Biochemist: The target is an Activator of Hsp90 ATPase homologue 1/2-like C-terminal domain-containing protein from Jannaschia, and the sequence here may be one domain of it.
Target sequence: MMQVFTVRRSRRFAQRPSRVFDAWLDPALRAQFETPEGSGMSHVTLATQEGESGEILIAPGDTEVGRMFDTIRILQPGRLAVVHGWGVFGGNPAMTMQNVFDVTPDGDGCTFTGTSQMVVLGEQPTEADVARGWDDMLDRFAGVLERTSQED
The binder is an antibody Fv, numbered sequentially along each chain.
Starting heavy-chain and light-chain sequences: VH: QVQLVESGGGVVQPGRSLRLSCAASGFDLSKEHMHWVRQAPGKGLEWVAVMDSYYGDTDYVDSVKGRFTISRDNSKNTLYLQMNRLRAEDTAVYYCARNDGVVHAPGIYLRLGGMDVWGQGTTVTVSS VL: DIQMTQSPSSLSASVGDRVTITCRASQGIIFFLGWYQQKPGKAPKRLIYAASNLASGVPSRFSGSGSGTEFTLTISSVQPEDFVTYYCLQTTSLPPTFGGGTKVEIK

Modelled complex:
């Protein structure tokens, strides 16, 4: 079974576009919203610059079930990141994706839009699963922004 | 506490209808993959139906397609199974169950946890 | 549909014995396999998820192993409360499918 789909999620934030974009890519913050405690995921390597690659271990209960890899293909600071990724389950190819993150001014704040274009080899994740994952991640990211904005 | 409580079971004649309810507490039912599973007397477990998380897509075991309908009411945090044109072979204890998601990121939710929360079941008996 | 062949259908053991139950999938399911315990008149209870991960609150005498098509539940030292029925479940593909069950009986 193969799935092909696109998921797009947007959130409005009160912070400036550059602040939101910088926080999204900040290696000191990413674990808090991408691989929080209890998620079963952890960063092996974090990509922060155009052309860099990252790796995430998927190991719920400390048993490895898969890995995800990504490479930053386009990085336009304060505005846009395009990331290509792929993942394996049990050592077998499971999915590929293009993730697009963009930030546009919106009143005194901004609108952050995340877009995942995916090919999934199998029945999981579904389009609904990916939409859920984005919303959950954006909820965590909103919390991170609130805590770090008080420091500005 | 996370909890599921089924209700609506009973004794009915073949060809009749019955609606089961599954009240959820401690979590948002609309964000989870929810299942109905049944167990005929002295038999093993049989999956019946699923409602997919978020978008609410549904699927059914072949023997109930066209007769059973899974649905939910998000304002009541309740899952339903409408069972029409009941047959003797539908006699079973019916459980609702949540499929646990374990992995959340980046932009991915995987249902690695299996069925982590089960209700206590409600009994449906179809006999003349 | 993915068929789950669970064996044995029943077994006899004494308290303290090591018990092994197997499930074989008709096609690869990677690690989307869970093990469940069911006491008479009760709902199933999750023991193991993702083939080998112990669910919270489950005694450490339970363990799971396997991947792909062959999976095993082991009870390292069976206790009086463990003489009940066990099921495997694959959730890789719709429809999710259970094994036929294994009743563990006191010898």
């Amino acid at each position: 079974m193969m799935q092909v789909f696109t998921v797009r999620r947007s959130r409005r934030f009160a912070q400036r576009p550059s602040r939101v974009f910088d926080a999204w890519l900040d290696p000191a913050l990413r674990a808090q919203f991408e691989t929080p405690e209890g998620s079963g995921m952890s960063h092996v390597t974090l990509a922060t610059q155009e052309g860099e690659s990252g790796e995430i271990l998927i190991a719920p209960g400390d048993t490895e079930v898969g890995r995800m890899f990504d490479t930053i293909r386009i990085l336009q600071p304060g505005r846009l990141a395009v990331v290509h990724g792929w993942g394996v389950f049990g050592g077998n190819p499971a999915m590929t994706m293009q993730n697009v993150f963009d930030v546009t001014p919106d009143g005194d704040g901004c609108t952050f839009t995340g877009t995942s274009q995916m090919v999934v080899l199998g029945e999981q994740p579904t389009e609904a699963d990916v939409a859920r994952g984005w919303d959950d991640m954006l909820d965590r990211f909103a919390g991170v922004l609130e805590r770090t904005s008080q420091e500005d | 506490q996370v909890q599921l409580v089924e209700s609506g079971g009973g004794v009915v004649q073949p060809g009749r209808s019955l609606r089961l309810s599954c009240a959820a507490s401690g979590f948002d039912l609309s964000k989870e993959h929810m299942h109905w599973v049944r167990q005929a007397p002295g038999k093993g477990l049989e999956w019946v139906a699923v409602m997919d998380s978020y978008y609410g897509d549904t699927d059914y075991v072949d023997s109930v397609k066209g007769r059973f309908t899974i649905s939910r009411d998000n304002s009541k945090n309740t899952l339903y199974l409408q069972m029409n044109r009941l047959r003797a072979e539908d006699t079973a204890v019916y459980y609702c169950a949540r499929n646990d998601g374990v992995v959340h990121a980046p932009g991915i939710y995987l249902r690695l946890g299996g069925m982590d929360v089960w209700g206590q079941g409600t009994t449906v008996t179809v006999s003349s | 549909d993915i068929q789950m062949t669970q064996s044995p259908s029943s077994l006899s053991a004494s308290v303290g014995d090591r018990v092994t139950i197997t499930c074989r999938a008709s096609q690869g399911i990677i690690f989307f396999l869970g093990w469940y315990q069911q006491k008479p008149g009760k709902a199933p209870k999750r023991l193991i998820y993702a083939a080998s991960n112990l669910a919270s609150g489950v005694p450490s005498r339970f363990s799971g192993s396997g991947s792909g098509t062959e999976f095993t539940l082991t009870i390292s030292s069976v206790q009086p409360e463990d003489f009940v029925t066990y099921y495997c479940l694959q959730t890789t593909s719709l429809p999710p499918t259970f094994g036929g069950g294994t009743k563990v009986e006191i010898k």
What does the site look like?

Structural biologist: It combines a charged helix, a greasy strand surface and polar loops. The target's helix from Glu127 to Arg140 offers Asp129, Arg132 and Asp135, with Trp134 among them. Its strands supply Met41, Ile58, Met68 and Phe89, and its loops include Pro60, Thr63, Glu123 and Gln124. In the starting design, heavy-chain Glu32 forms a salt bridge with target Arg132, and heavy-chain Arg111 forms one with target Asp129. Both the structures and the outcomes we discuss are computed, so every statement about binding is a prediction, not a measurement.

Biochemist: Trial 1 makes two changes in the light-chain: arginine in place of Phe31 in CDR-L1, and tyrosine in place of Thr92 in CDR-L3. What happens?

Structural biologist: The pair is predicted to bind more tightly than the starting design, so it becomes the template. Phe31 lies against target Val65 and Phe89; Arg31 lies against Thr63 and Val65 instead. Thr92 makes little contact, whereas Tyr92 covers Glu123 and Gln124 and its side chain hydrogen-bonds to the backbone of Glu123. The larger, aromatic Tyr92 probably helps, but the changes come together and cannot be ranked.

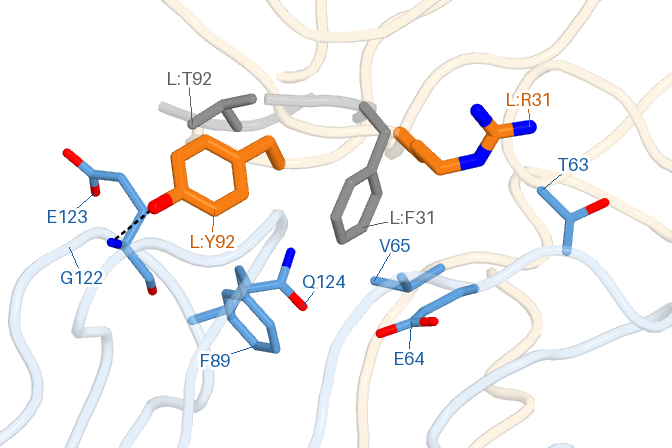
Arginine in place of light-chain Phe31 and tyrosine in place of Thr92, with old side chains gray, new ones orange, and target residues including Val65, Phe89, Glu123 and Gln124 blue. Throughout, dashed lines are the polar contacts of just the one model drawn; some don't hold up in repeat predictions, and the text doesn't count them.

Biochemist: Trial 2 puts serine in place of light-chain Phe32, in CDR-L1. How does it compare?

Structural biologist: It is predicted to bind worse, and the template stays. Phe32 rests against target Gln124, and Ser32 hardly reaches it. Serine is likely too small to cover that surface. A new contact between light-chain Asn53 and target Gly61 does not make up the difference.

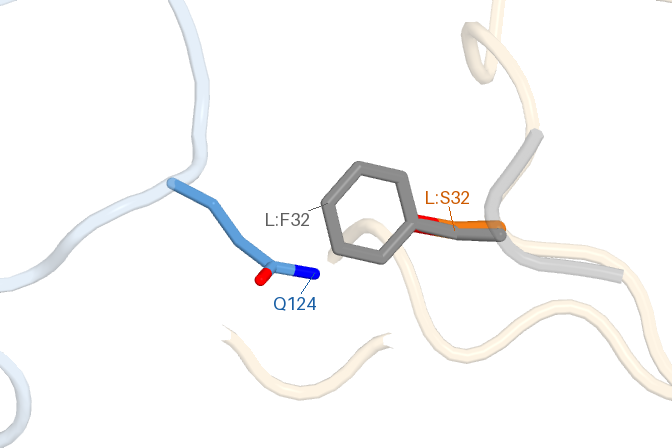
Serine in place of light-chain Phe32, beside target Gln124.

Biochemist: Trial 3 changes the heavy-chain twice: aspartate in place of Tyr54 in CDR-H2, and arginine in place of Val102 in CDR-H3. And the result?

Structural biologist: This pair comes out behind in the prediction, so neither change is kept. Tyr54 touches target Arg9 and Ala131 and hydrogen-bonds to Arg9. Asp54 loses all that and sits near Asp135, where like charges probably repel. Arg102 gives up Val102's contact with Pro60, and neighboring Val103 loses Met41 and Ile58. The trial doesn't show which change costs more.

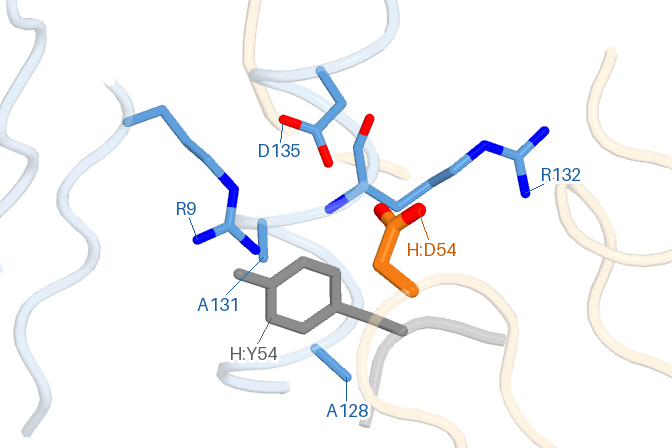
Aspartate in place of heavy-chain Tyr54, near target Arg9, Ala131, Arg132 and Asp135.

Biochemist: In trial 4, histidine goes in place of heavy-chain Gly107, in CDR-H3. Does the ranking move?

Structural biologist: Yes, the change is computed to be favorable, and His107 joins the template. Glycine has no side chain to offer the helix here, while His107 lies against target Trp134. Contact between two aromatic rings is a plausible reason for the gain. Nearby, heavy-chain Pro106 loses Met137 but gains a backbone hydrogen bond to Arg140.

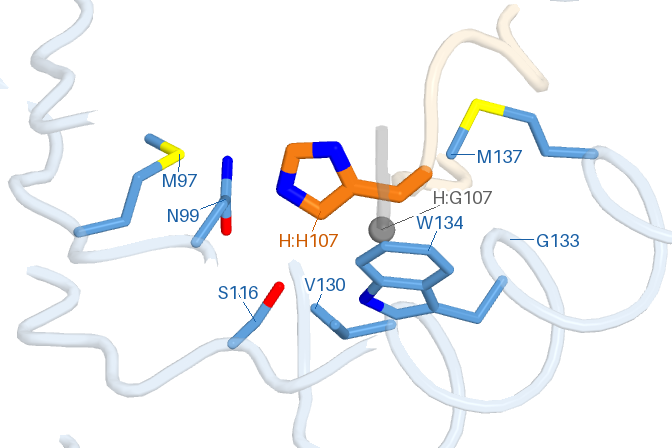
Histidine in place of heavy-chain Gly107, near target Trp134, Gly133 and Met137.

Biochemist: Trial 5 has three changes: phenylalanine in place of heavy-chain Tyr54, isoleucine in place of heavy-chain Tyr109 in CDR-H3, and tyrosine in place of light-chain Phe32. Where does it land?

Structural biologist: Level with the template, which is therefore kept as it is. Phe54 loses the hydrogen bond to target Asp135 but still covers Arg9, Ala131, Arg132 and Asp135. Ile109 loses a hydrogen bond to Arg132 and gains contact with Gly133. Tyr32 stays against Gln124. Gains and losses may cancel, but the trio can't show that.

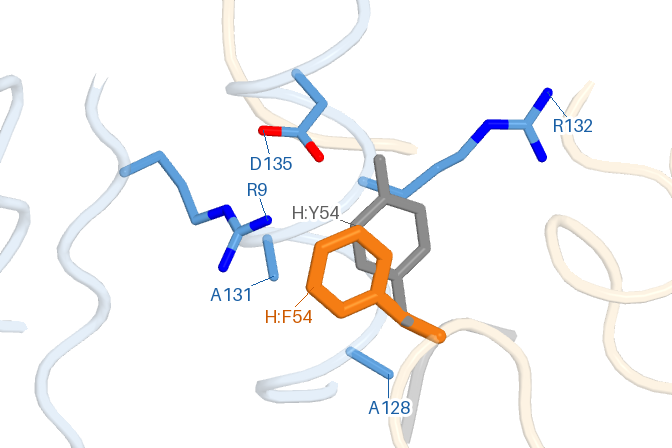
Phenylalanine in place of heavy-chain Tyr54, near target Arg9, Ala131, Arg132 and Asp135.

Biochemist: Trial 6 tests one of those alone, tyrosine in place of light-chain Phe32. What does it do?

Structural biologist: Alone, it is inferior by the score, and Phe32 stays. Both side chains lie against target Gln124, so the local contact doesn't explain the drop. The losses are in the heavy-chain: His104 leaves Ser39, Ile108 leaves Met41 and Leu110 leaves Gln124. Why a light-chain change would cause them is unclear.

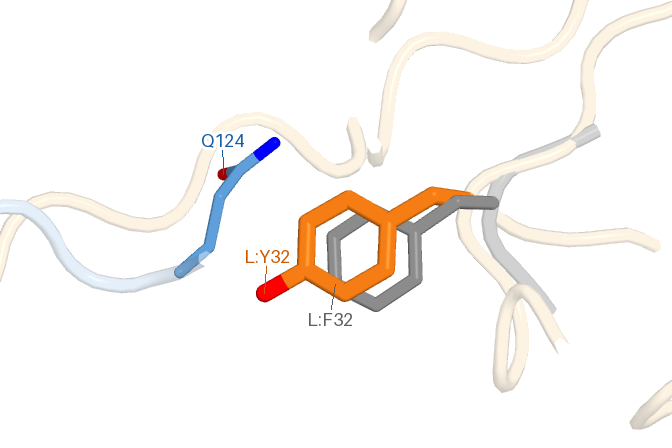
Tyrosine in place of light-chain Phe32, beside target Gln124.

Biochemist: Trial 7 combines alanine in place of heavy-chain Val103, leucine in place of heavy-chain His107, and valine in place of light-chain Ser93 in CDR-L3. How does that fare?

Structural biologist: It is predicted to bind far more weakly, and the template is unchanged. Val103 fills space against target Met41, Ile58 and Pro60; Ala103 scarcely makes contact. Leu107 actually touches more than His107 does, adding Asn99 and Met137 to Trp134, and Val93 stays against Glu123. The shrunken residue 103 is the likeliest culprit, though nothing here isolates it.

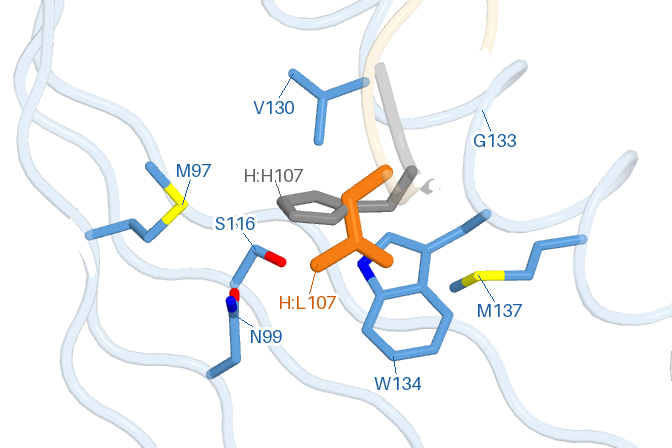
Leucine in place of heavy-chain His107, near target Asn99, Trp134 and Met137.

Biochemist: Trial 8 makes a single change, phenylalanine in place of heavy-chain Tyr54. Does the lost hydroxyl matter?

Structural biologist: Hardly: the score is about the same, and the template keeps Tyr54. The hydrogen bond to target Asp135 goes, but the ring still lies against Arg9, Ala131, Arg132 and Asp135. That suggests the aromatic contact matters more here than the hydrogen bond.

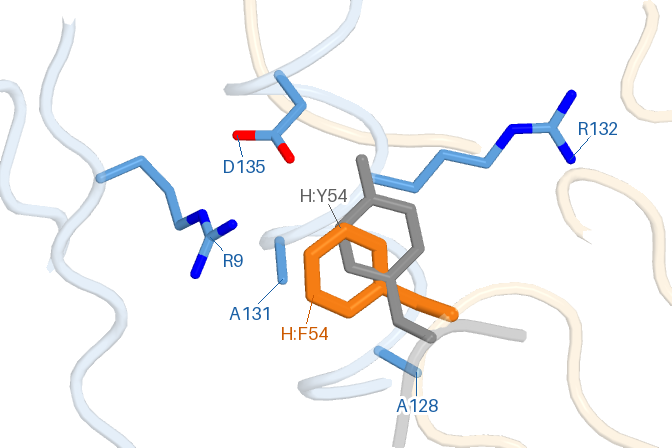
Phenylalanine in place of heavy-chain Tyr54, near target Arg9, Ala131, Arg132 and Asp135.

Biochemist: Trial 9 pairs isoleucine in place of heavy-chain Tyr109 with asparagine in place of light-chain Ser52, in CDR-L2. Which way does it go?

Structural biologist: The pair is computed to be unfavorable, so the template stands. Ile109 keeps target Arg132 and gains Gly133, but loses Asp129 and the hydrogen bond to Arg132. Asn52 gains a hydrogen bond to Thr63. Elsewhere, heavy-chain Val102 loses Pro60 and His104 loses Ser39. Those losses may outweigh the new bond, but the cause can't be assigned to either change.

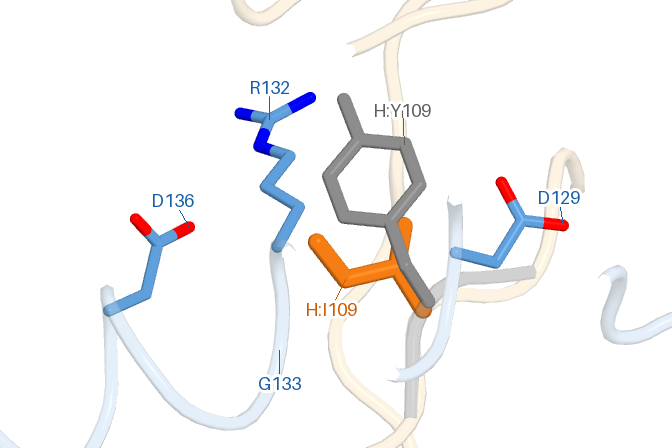
Isoleucine in place of heavy-chain Tyr109, near target Asp129, Arg132 and Gly133.

Biochemist: Trial 10 places histidine in place of heavy-chain Tyr109 and threonine in place of light-chain Asn53, in CDR-L2. What is the verdict?

Structural biologist: It is predicted to bind worse than the template, which carries on. His109 still touches target Asp129 and Arg132 but loses the hydrogen bond to Arg132. Asn53 hydrogen-bonds to the backbone of Pro60 and to Thr63, and Thr53 does neither. Lost polar contacts probably contribute, in shares we can't separate.

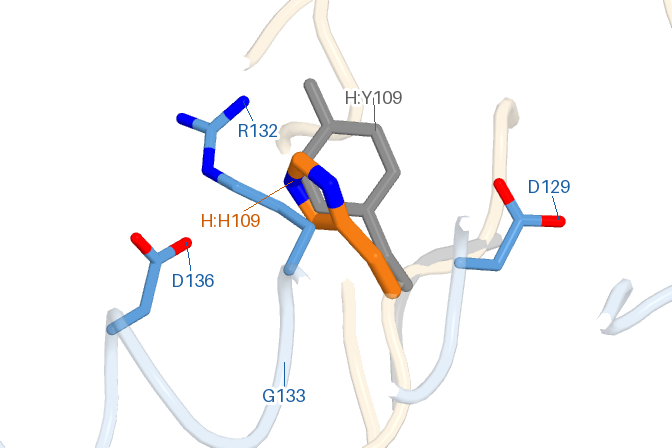
Histidine in place of heavy-chain Tyr109, near target Asp129 and Arg132.

Biochemist: Trial 11 alters three heavy-chain residues: phenylalanine in place of Tyr55 in CDR-H2, leucine in place of Ile108 in CDR-H3, and isoleucine in place of Tyr109. How does the set perform?

Structural biologist: The trio comes out ahead in the prediction, and all three changes enter the template. Phe55 gives up a hydrogen bond to target Glu127 but still covers Glu127, Ala128 and Ala131. Leu108 swaps Met41 for Met68 and keeps Pro125. Ile109 again trades its hydrogen bond to Arg132 for contact with Gly133. More nonpolar side chains seem to suit this setting, but the credit belongs to the set.

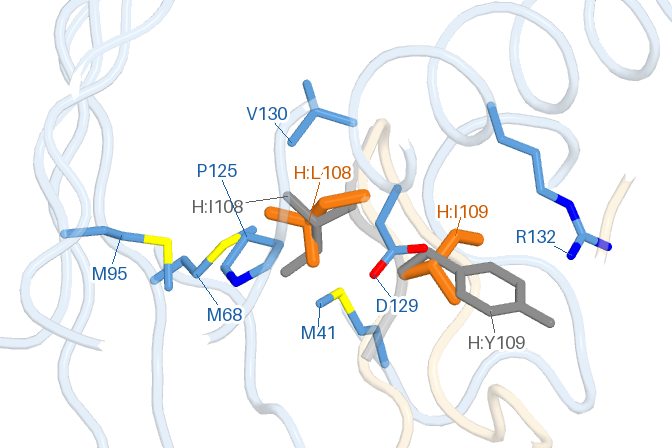
Leucine in place of heavy-chain Ile108 and isoleucine in place of Tyr109, near target Met41, Met68, Pro125, Asp129 and Arg132.

Biochemist: Trial 12 uses phenylalanine in place of heavy-chain Tyr54, alanine in place of heavy-chain Pro106 in CDR-H3, and tyrosine in place of light-chain Phe32. What is predicted?

Structural biologist: Weaker binding than the template, so all three are dropped. Pro106 touches target Glu34, Met41 and Ile56 and has a backbone hydrogen bond to Arg140. Ala106 loses these, gaining only a backbone hydrogen bond with Glu34. The smaller side chain may well hurt, though Tyr32 also scores worse when tried alone.

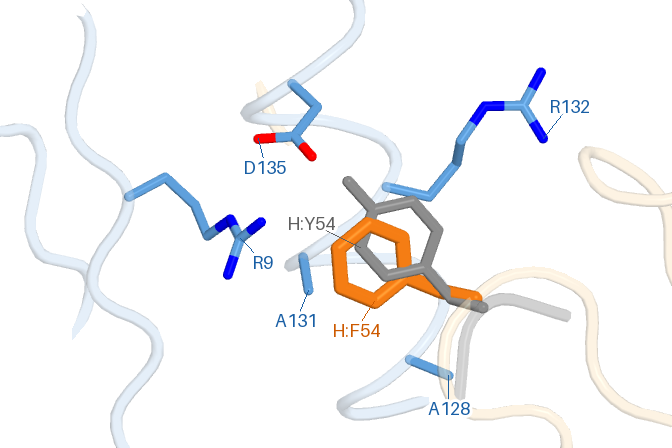
Phenylalanine in place of heavy-chain Tyr54, near target Arg9, Ala128, Ala131, Arg132 and Asp135.

Biochemist: Trial 13 brings phenylalanine in place of heavy-chain Tyr54, isoleucine in place of heavy-chain Leu108, and aspartate in place of light-chain Ser93. Better or worse?

Structural biologist: Much worse by the score; the template holds. Asp93 places a negative charge near target Glu123, and repulsion there is a reasonable suspect. Ile108 also loses Met68, while heavy-chain Val103 loses Met41 and Ile58. Phe54 keeps its usual contacts.

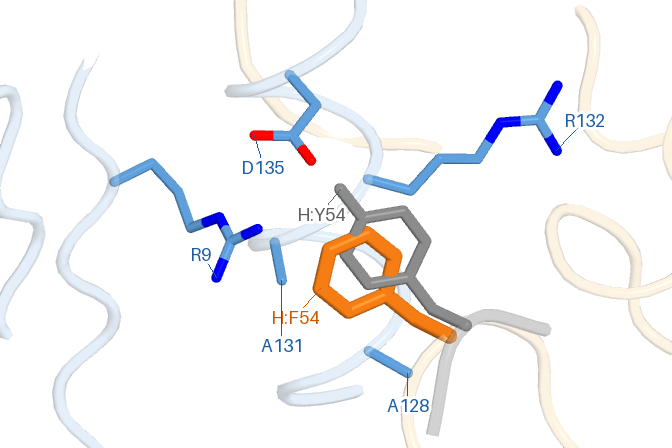
Phenylalanine in place of heavy-chain Tyr54, near target Arg9, Ala131, Arg132 and Asp135.

Biochemist: Trial 14 sets tyrosine in place of heavy-chain Arg111, in CDR-H3, alongside aspartate in place of light-chain Ser93. What comes of it?

Structural biologist: Another large predicted loss, leaving the template alone. Arg111 forms a salt bridge with target Asp129. Tyr111 still touches Asp129 and hydrogen-bonds to Arg132, but it can't replace that charge pairing. Asp93 again sits near Glu123, so both changes are electrostatically doubtful and their effects stay mixed.

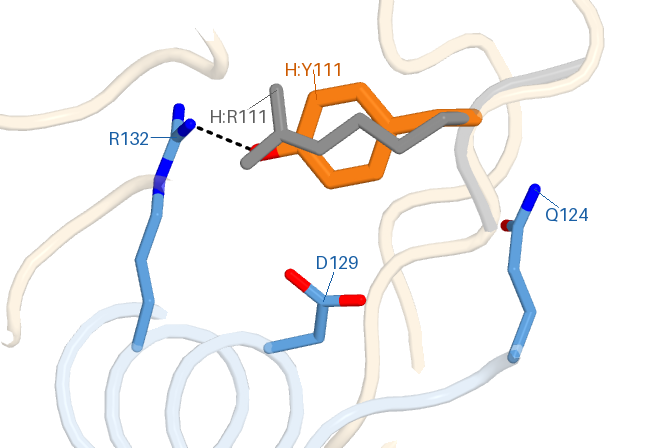
Tyrosine in place of heavy-chain Arg111, near target Gln124, Asp129 and Arg132.

Biochemist: Trial 15 changes the heavy-chain three times: aspartate in place of Glu32 in CDR-H1, phenylalanine in place of His107, and tyrosine in place of Ile109. How does it rank?

Structural biologist: Behind the template, which is retained. Asp32 keeps the salt bridge with target Arg132. Phe107 reaches Met68, Met97, Asn99 and Met118 as well as Trp134, while Tyr109 loses Gly133. Pro106 loses its backbone hydrogen bond to Arg140. With so much contact gained, the contacts don't really explain the result.

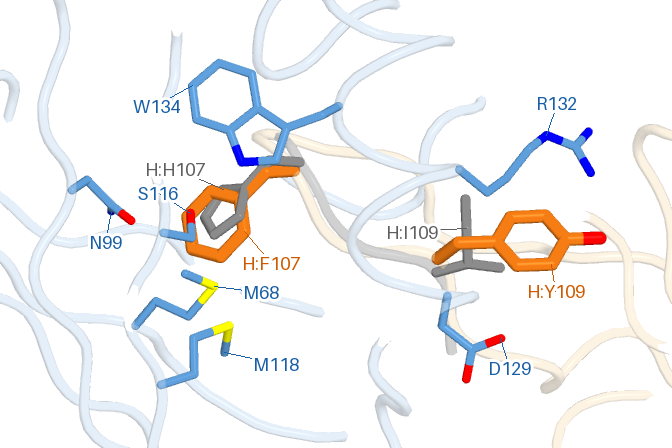
Phenylalanine in place of heavy-chain His107 and tyrosine in place of Ile109, near target Met68, Asn99, Met118, Arg132 and Trp134.

Biochemist: Trial 16 has tyrosine in place of heavy-chain Ser53 in CDR-H2, histidine in place of heavy-chain Val103, and tyrosine in place of heavy-chain His104 in CDR-H3. What does the prediction say?

Structural biologist: It is far inferior by the score, and the template survives. Tyr53 gains target Asp129 and Arg132, and Tyr104 gains a wide patch including Met68 and Phe89. His103, however, keeps only Met41, losing Ile58 and Pro60. A polar ring may suit that greasy spot poorly, but the trial doesn't isolate it.

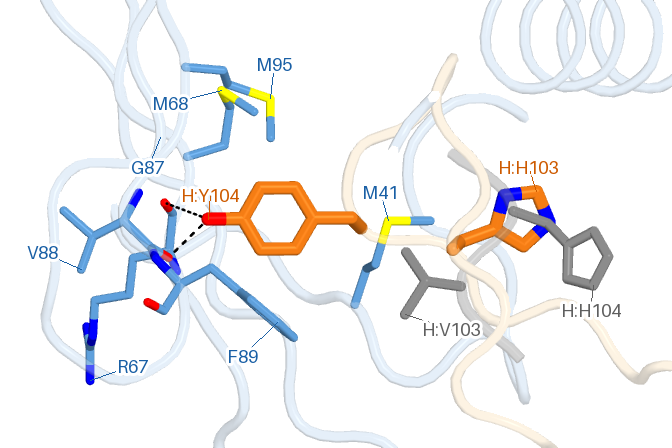
Tyrosine in place of heavy-chain His104 and histidine in place of Val103, with the old binder laid onto the new pose, near target Met41, Met68, Val88 and Phe89.

Biochemist: So which design finishes on top?

Structural biologist: The one from trial 11, predicted to bind far better than the starting design.
Final heavy-chain and light-chain sequences: VH: QVQLVESGGGVVQPGRSLRLSCAASGFDLSKEHMHWVRQAPGKGLEWVAVMDSYFGDTDYVDSVKGRFTISRDNSKNTLYLQMNRLRAEDTAVYYCARNDGVVHAPHLILRLGGMDVWGQGTTVTVSS VL: DIQMTQSPSSLSASVGDRVTITCRASQGIIRFLGWYQQKPGKAPKRLIYAASNLASGVPSRFSGSGSGTEFTLTISSVQPEDFVTYYCLQTYSLPPTFGGGTKVEIK

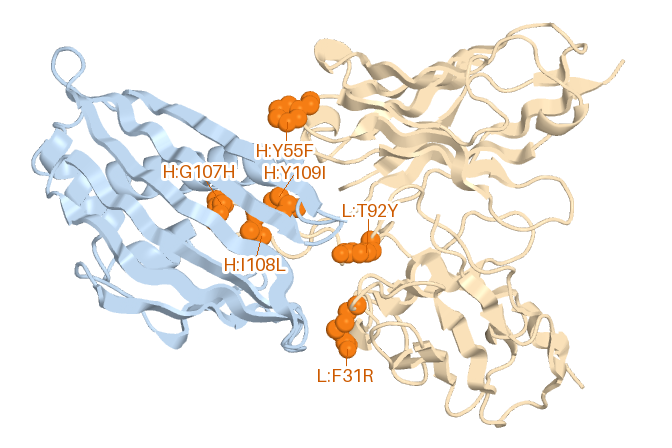
The whole final complex, with the target pale blue, the binder pale orange, and side chains that differ from the start as orange spheres.

Biochemist: What does this target want from a binder?

Structural biologist: On the heavy-chain, the predictions favor an aromatic residue at 54, where tyrosine and phenylalanine score alike, and histidine rather than glycine at 107, facing target Trp134. Valine at 103 and proline at 106 fit the greasy strand surface; their replacements appear only in losing combinations. Phe55, Leu108 and Ile109 succeed as a set, and isoleucine at 109 does not help in every setting. Charge should be matched: Glu32 to target Arg132, and Arg111 to target Asp129.

On the light-chain, Phe32 is the clearest preference, since serine and tyrosine each score worse alone. Arg31 and Tyr92 are favored as a pair, and Asn53 offers hydrogen bonds to the Pro60 and Thr63 loop. What to avoid is negative charge near target Asp135 or Glu123, though aspartate was only tried there alongside other changes. Finally, extra contact is no guarantee: trials 15 and 16 both gain plenty and still score worse.